Q: Which surface of the target does this antibody cover? The target is a cyclophilin-like domain-containing protein from bacteria, and the binder is an Fv, one heavy-chain and one light-chain variable domain.
Target sequence: MDIRVTLDGRAVEADVNDSPAARDLATLLPLTLELRDFDGTERIGYPPRELTTEGAPAPVAARVGDIAYYVPWGNLALFHRDGPSASADLLVLGHIDAAPDRLAGAGRITIEAAS
Starting heavy-chain and light-chain sequences: VH: EVQLQESGPSLVKPSQTLSLTCSVTGDSVSSEAWSWIRKFPGNKLEYMGYILTDGSAGYHPSLKSRISITRDTSKNQYYLQLNSVTTEDTATYYCARVKGDYWGQGTSVTVSS VL: DIVLTQSPATLSVTPGDSVSLSCRASQSIEVVLHWYQQKSHESPRLLIKYASTLQSGIPSRFSGSGSGTDFTLSINSVETEDFGMYFCQQSYDPPVTFGGGTKLEIK

Co-folded model of the target and the binder:
């Protein structure tokens, strides 16, 4: 599914994969989240409900630019540094093509379905 | 259907270690995050800690020096160990899925001489 | 630690009344506030997640609202099975904390 993403009101190139959790996220669009720093590696925000973990693919390590969902606490994470090793707790949903500094400073993300 | 059941002693002497087991059926203990919560007399709830899918654990700061949460994936169980208990640790102990949707029935533990 | 203050401590009502239970956070927790019901001799039952998302199997007479620091659980037309304790919980910032509870009892 194609999406449009803005960080602080400015468009960035982004994509989501076809995982069940990514398709579940798509049912919540348009989505605007306030972001805060977590541990100096990611910006986090909370969608209004949990995403499905059913049918999740094999875990992958999060890398700079990835959009992920952290299952235990129900937050989205935007990685501006490489994240932890692969774990079933972290579902990579997609990727944002933006400089690490822009990701690190982002205060708000808007995600919309593309048309 | 996911089911959780606590087991362990109902009476523990002060200074001893409280050890509880949560048996999980209908889900894999390694595929979800699991927690221990206790309810004190007077209806106060305390979130004691959790264990994640990779086996790492997080703990309430006030318990960190004496708590351990571990698991055995072959038995599909996870465990609470609370060292050096006092009468202040008298409570009903629950195991629960971190998501909050499944809880054990709770086990009452009294710490008394 | 984020302190959750629930009020009132006890709420006495007649079945059929509509009620609201308050939970106030010591700092903003956005919408990361969850509501549980606990009846005598039972384990807690998750009612609402993320301030307003009703959980599967929970009657529609329950609803939640609020964001930031002020949150409300509403019960439209209380039924006899609704009496018991209600707790709010935040998972916004560690440690996870609960409110002190509101007892809903028959008048």
């Amino acid at each position: 599914m194609d999406i449009r993403v803005t960080l602080d009101g400015r468009a960035v190139e982004a994509d989501v994969n076809d995982s069940p959790a990514a398709r579940d996220l798509a049912t919540l669009l348009p989505l605007t989240l306030e972001l805060r720093d977590f541990d100096g590696t990611e910006r986090i925000g909370y969608p209004p409900r949990e995403l499905t973990t059913e049918g999740a693919p094999a875990p992958v390590a999060a890398r700079v630019g990835d959009i992920a969902y952290y299952v235990p606490w129900g937050n989205l994470a935007l990685f501006h540094r490489d994240g932890p090793s692969a774990s079933a707790d972290l579902l990579v949903l997609g990727h944002i093509d933006a400089a690490p500094d822009r990701l690190a400073g982002a205060g708000r993300i808007t995600i919309e379905a593309a048309s | 259907e996911v089911q959780l059941q606590e087991s362990g002693p109902s009476l523990v002497k002060p200074s001893q270690t409280l050890s509880l087991t949560c048996s999980v059926t209908g889900d894999s203990v390694s595929s979800e995050a699991w927690s221990w919560i206790r309810k004190f007399p007077g209806n106060k709830l305390e979130y004691m800690g959790y264990i994640l899918t990779d086996g790492s654990a997080g703990y309430h700061p006030s318990l960190k020096s004496r708590i351990s949460i571990t698991r055995d994936t072959s038995k599909n169980q996870y465990y609470l160990q609370l060292n050096s208990v006092t009468t202040e640790d008298t409570a009903t102990y629950y195991c629960a899925r971190v998501k909050g949707d499944y809880w054990g029935q709770g086990t009452s533990v009294t710490v008394s001489s | 630690d984020i302190v959750l203050t629930q009020s009132p401590a006890t709420l006495s009502v007649t079945p059929g009344d509509s009620v609201s239970l308050s939970c106030r956070a010591s700092q903003s927790i956005e919408v990361v506030l969850h509501w549980y019901q606990q009846k005598s001799h039972e384990s807690p039952r998750l009612l609402i997640k993320y301030a307003s998302t009703l959980q599967s199997g929970i009657p529609s007479r329950f609803s939640g609202s609020g964001s930031g620091t002020d949150f409300t659980l509403s019960i439209n037309s209380v039924e006899t099975e609704d009496f018991g304790m209600y707790f709010c919980q935040q998972s916004y910032d560690p440690p996870v904390t609960f409110g002190g509870g509101t007892k809903l009892e028959i008048k």

A: It covers a patch built mostly from loops, with a few strand residues. In the middle sit P72 and W73, nonpolar and aromatic. Heavy-chain A33, Y47, Y50, L52 and V98 gather there, joined by light-chain S91 and V96. To one side, heavy-chain T53 meets S87, A88 and D89. To the other, the light chain reaches R36, Y46 and the P48-R49-E50 stretch: Y92 and D93 engage R36, V32 touches Y46, and K49 pairs with the acidic E50. Residues are numbered sequentially along each chain. Both the structures and the effects discussed here are computed by a prediction model, not measured, so real binding may differ.

Q: Start with light-chain S91T, in CDR-L3. S91 lies against the target's W73. What does threonine do?

A: Predicted binding is stronger, so T91 joins the running best. The new side chain still rests on W73. Threonine is slightly larger and less polar than serine, which probably suits a tryptophan surface better.

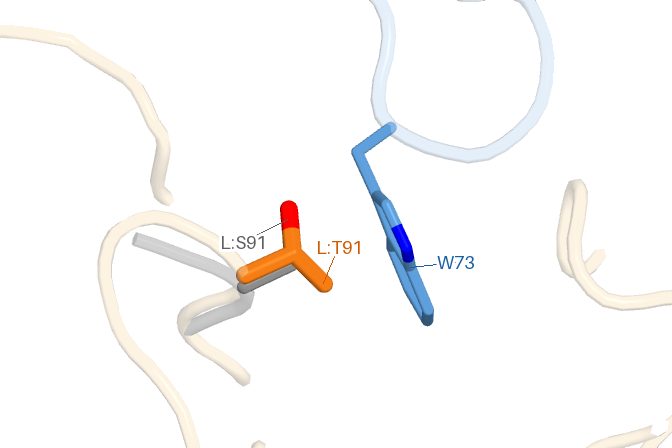
Light-chain S91T beside the target's W73, with the old side chain gray, the new one orange and the target blue. In every panel, a dashed line is a polar contact in that particular model; the text counts only contacts that most of the models share.

Q: Next is light-chain Y92F, also in CDR-L3. Y92 lies against the target's R36 and Y46, hydrogen-bonds to both through its backbone, and makes another hydrogen bond to R36. Does the hydroxyl matter?

A: Predicted binding is essentially unchanged, and the running best keeps Y92. F92 holds the packing and both backbone hydrogen bonds but loses the extra one to R36. Light-chain T53 also loses its hydrogen bond to the backbone of P48. The hydroxyl seems to add little here.

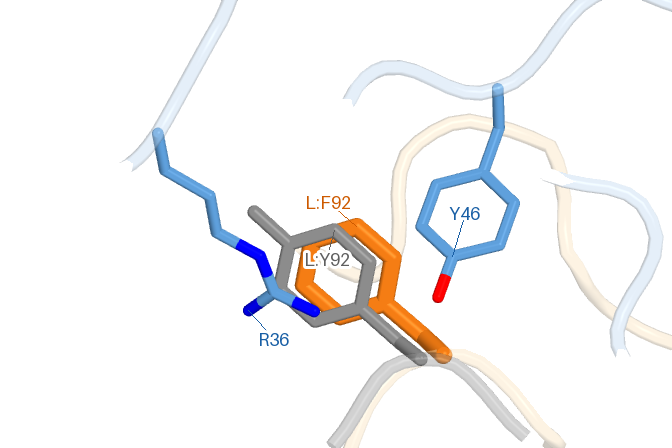
Light-chain Y92F beside the target's R36 and Y46.

Q: What about light-chain Y50T, in CDR-L2? Y50 covers the target's P48, R49 and E50, and its side chain hydrogen-bonds to the backbone of W73.

A: This step is also roughly neutral in predicted binding, so Y50 stays. T50 still touches P48 and R49, but the contact with E50 and the hydrogen bond to W73 are gone. That bond may be worth little overall.

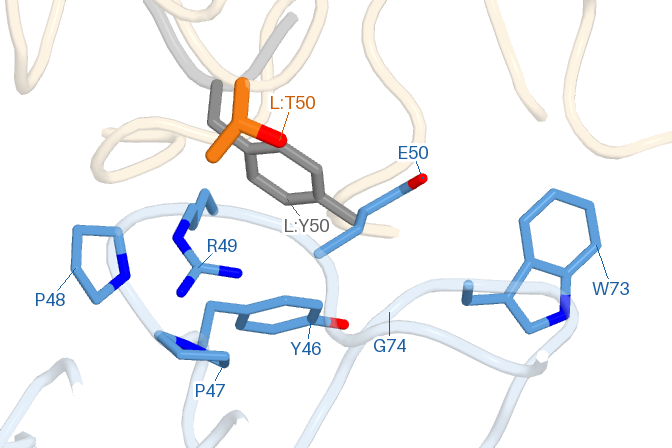
Light-chain Y50T near the target's Y46, P47, P48, R49, E50, W73 and G74.

Q: Moving to the heavy chain, L52A trims a CDR-H2 side chain that sits on the target's P72. How does that fare?

A: Predicted binding is far weaker, and the running best is unchanged. A52 makes only slight contact with Y70, P72 and D89. Nearby, heavy-chain T53 loses its hydrogen bond to S87 and its packing on A88, and light-chain Y50 loses its bond to the W73 backbone. Alanine is probably too small to fill leucine's place.

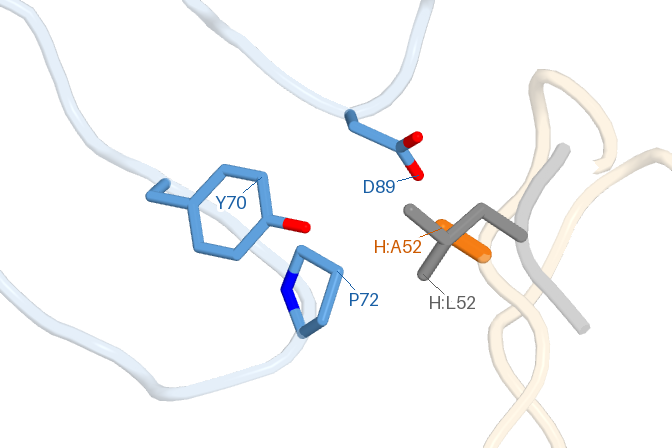
Heavy-chain L52A near the target's Y70, P72 and D89.

Q: Heavy-chain T53R is the next mutation, in CDR-H2. T53 packs against the target's A88 and D89, hydrogen-bonds to S87 and D89, and adds a backbone hydrogen bond to D89. Arginine would bring positive charge to an acidic residue.

A: Even so, predicted binding is weaker, and T53 remains. R53 does form a salt bridge with D89, keeps the backbone bond and reaches V71, but the hydrogen bond to S87 disappears. The likely problem is size: a long side chain replaces a compact one.

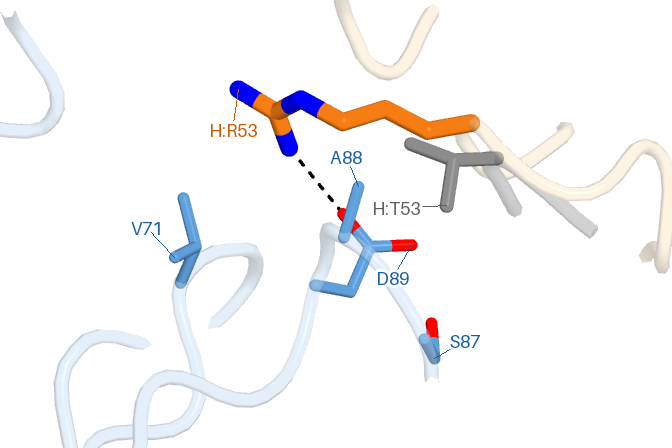
Heavy-chain T53R near the target's V71, S87, A88 and D89.

Q: Light-chain V31S changes a CDR-L1 residue with no steady contact to the target. Can it matter?

A: Predicted binding is stronger, and S31 enters the running best. Serine makes no steady contact with the target either, so the contacts don't explain the gain.

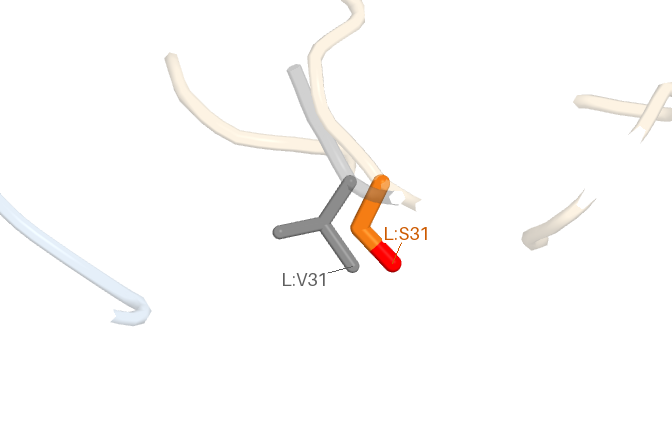
Light-chain V31S, with no target residue close enough to be drawn.

Q: Back at heavy-chain position 52, L52R puts a long, charged side chain where leucine sits on the target's P72. What happens?

A: Predicted binding is far weaker, so L52 stays. The model doesn't settle on a reliable placement for R52, so its contacts can't be read. A positive charge is probably a poor replacement for a nonpolar side chain beside proline.

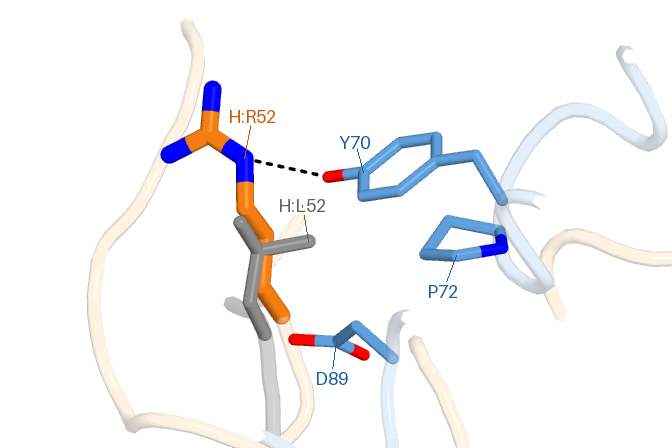
Heavy-chain L52R near the target's Y70, P72 and D89.

Q: Light-chain T53V is in CDR-L2. T53 hydrogen-bonds through its side chain to the backbone of the target's P48, and valine can't do that.

A: Yet predicted binding is stronger, and V53 is carried forward. It touches P48 and R49 only lightly, while light-chain Y50 gains packing on E50. A nonpolar side chain may simply suit this spot near a proline better than a polar one.

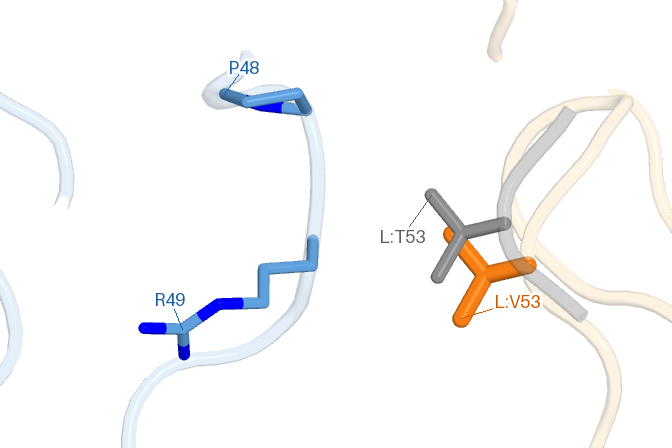
Light-chain T53V near the target's P48 and R49.

Q: Heavy-chain T53H returns to the residue that meets the target's S87, A88 and D89. Would histidine keep those contacts?

A: Most of them, but predicted binding is far weaker, and T53 holds its place. H53 still packs on A88 and D89 and hydrogen-bonds to D89, including through its backbone. Only the bond to S87 is lost. As with arginine, the larger side chain is the likely fault.

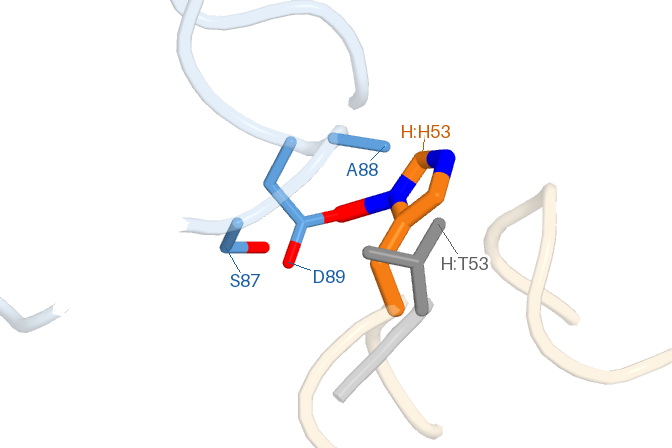
Heavy-chain T53H near the target's S87, A88 and D89.

Q: And heavy-chain T53Y, at the same position, with the same threonine contacts at stake?

A: Again predicted binding is far weaker, and the running best doesn't move. Y53 packs on V71, A88 and D89 and keeps its backbone hydrogen bond to D89, while neighboring D54 gains one of its own. The side-chain hydrogen bonds of T53 are gone. Added contacts don't appear to make up for the bulk.

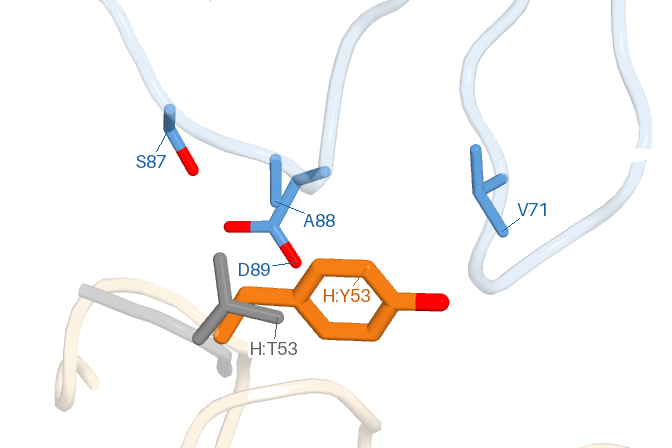
Heavy-chain T53Y near the target's V71, S87, A88 and D89.

Q: Light-chain K49R is a framework mutation beside CDR-L2. K49 packs on the target's E50 and forms a salt bridge with it, and arginine carries the same charge.

A: Predicted binding is weaker, so K49 is retained. R49 shows the same packing and the same salt bridge, so the listed contacts don't account for the loss.

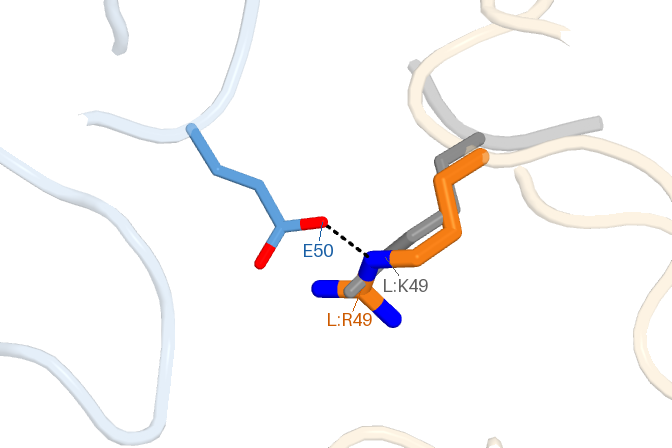
Light-chain K49R beside the target's E50.

Q: Light-chain Y92I goes further than Y92F by removing the ring that lies against the target's R36 and Y46. Does a branched nonpolar side chain serve as well?

A: No: predicted binding is weaker, and Y92 stays. I92 still packs on both residues and keeps its backbone hydrogen bond to Y46, but both hydrogen bonds to R36 are lost. Since phenylalanine is neutral here, the aromatic ring probably matters more than the hydroxyl.

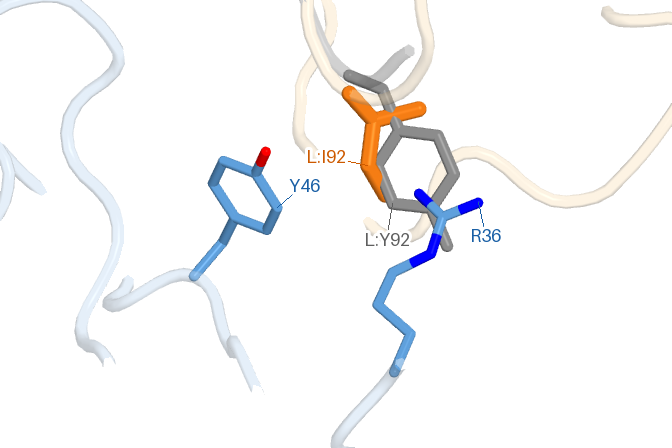
Light-chain Y92I beside the target's R36 and Y46.

Q: Light-chain Y50F removes only a hydroxyl. In the running best, Y50 packs on the target's P48, R49 and E50 and hydrogen-bonds to the W73 backbone.

A: Predicted binding is stronger, and F50 becomes part of the running best. This comes despite fewer contacts: F50 packs on E50 alone, heavy-chain L52 no longer packs on P72, and heavy-chain T53 loses its bond to S87. Perhaps a less polar ring is better suited to being buried here, but the contacts alone wouldn't predict a gain.

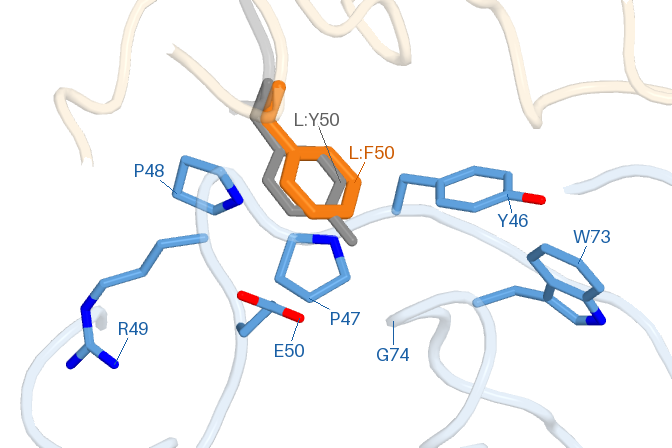
Light-chain Y50F near the target's Y46, P47, P48, R49, E50, W73 and G74.

Q: Now light-chain F50S, which swaps the ring on the target's E50 for a small polar side chain?

A: Predicted binding is far weaker, so F50 stays. S50 only grazes P48. Heavy-chain L52 regains its packing on P72, but heavy-chain D54 now sits close to D89, which has the same charge. Losing the large nonpolar surface is the likely cost.

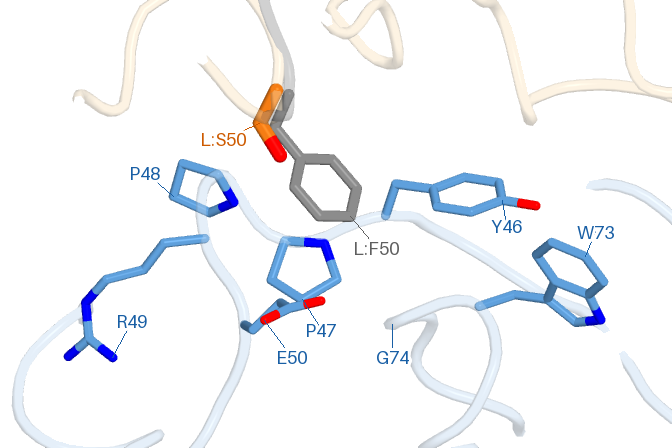
Light-chain F50S near the target's Y46, P47, P48, R49, E50, W73 and G74.

Q: Light-chain F50R keeps the size but adds a positive charge, with the acidic E50 of the target nearby.

A: Predicted binding is far weaker here too, and F50 is kept. R50 hydrogen-bonds to the backbones of P47, W73 and G74 and packs on P48 and G74, but not on E50. Heavy-chain L52 regains P72, and heavy-chain T53 regains S87. A charged, polar side chain is probably a poor stand-in for the ring, however many contacts it makes.

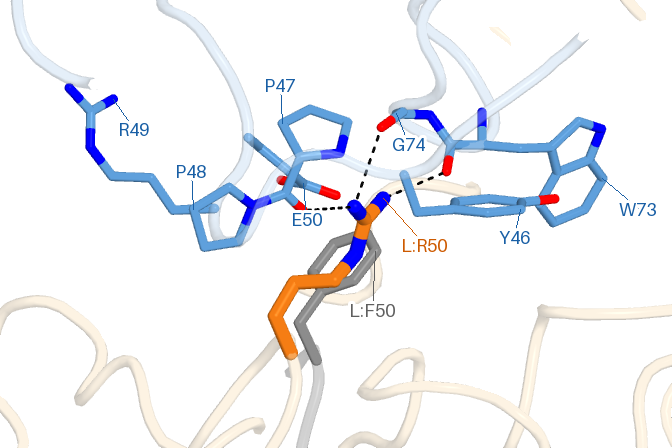
Light-chain F50R near the target's Y46, P47, P48, R49, E50, W73 and G74.

Q: Which design is the overall best?

A: It is the one carrying light-chain V31S, Y50F, T53V and S91T, with the heavy chain unchanged. Its predicted binding is far stronger than the starting design's.
Final heavy-chain and light-chain sequences: VH: EVQLQESGPSLVKPSQTLSLTCSVTGDSVSSEAWSWIRKFPGNKLEYMGYILTDGSAGYHPSLKSRISITRDTSKNQYYLQLNSVTTEDTATYYCARVKGDYWGQGTSVTVSS VL: DIVLTQSPATLSVTPGDSVSLSCRASQSIESVLHWYQQKSHESPRLLIKFASVLQSGIPSRFSGSGSGTDFTLSINSVETEDFGMYFCQQTYDPPVTFGGGTKLEIK

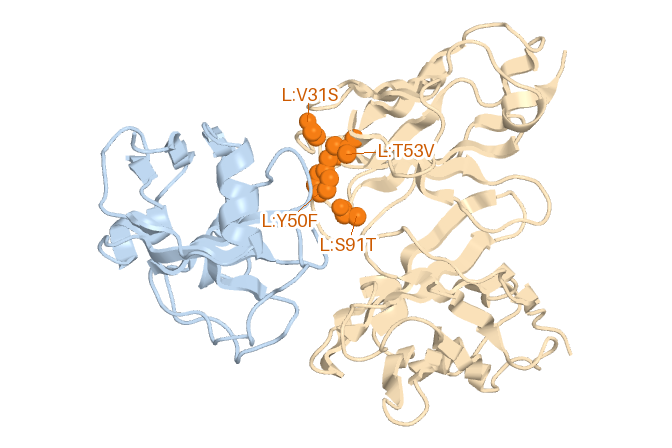
The whole final complex, target pale blue and binder pale orange, with light-chain S31, F50, V53 and T91 as orange spheres.

Q: So what does this target want from a binder?

A: Around P72 and W73, the predictions favor nonpolar and aromatic side chains. Heavy-chain position 52 wants leucine, not alanine or arginine, even though its packing on P72 is absent from the final model. Light-chain position 91 favors threonine over serine. Heavy-chain A33, Y47, Y50 and V98 and light-chain V96 also line this center, but they are untested.

Beside S87, A88 and D89, heavy-chain position 53 favors compact threonine. Arginine, histidine and tyrosine all do worse, even when they keep or add contacts with D89.

On the light-chain side, position 92 wants an aromatic ring near R36 and Y46, and position 49 favors lysine opposite E50. D93 pairs with R36 and V32 touches Y46, both untested. Position 50 favors phenylalanine; serine and arginine are poor replacements for it, though threonine matched tyrosine in an earlier background. Position 53 favors valine over threonine, and position 31 serine over valine, for reasons the contacts leave open.

The broader lesson is to avoid bulk at heavy-chain 53 and charge at heavy-chain 52 or light-chain 50, and not to judge a mutation by its number of contacts.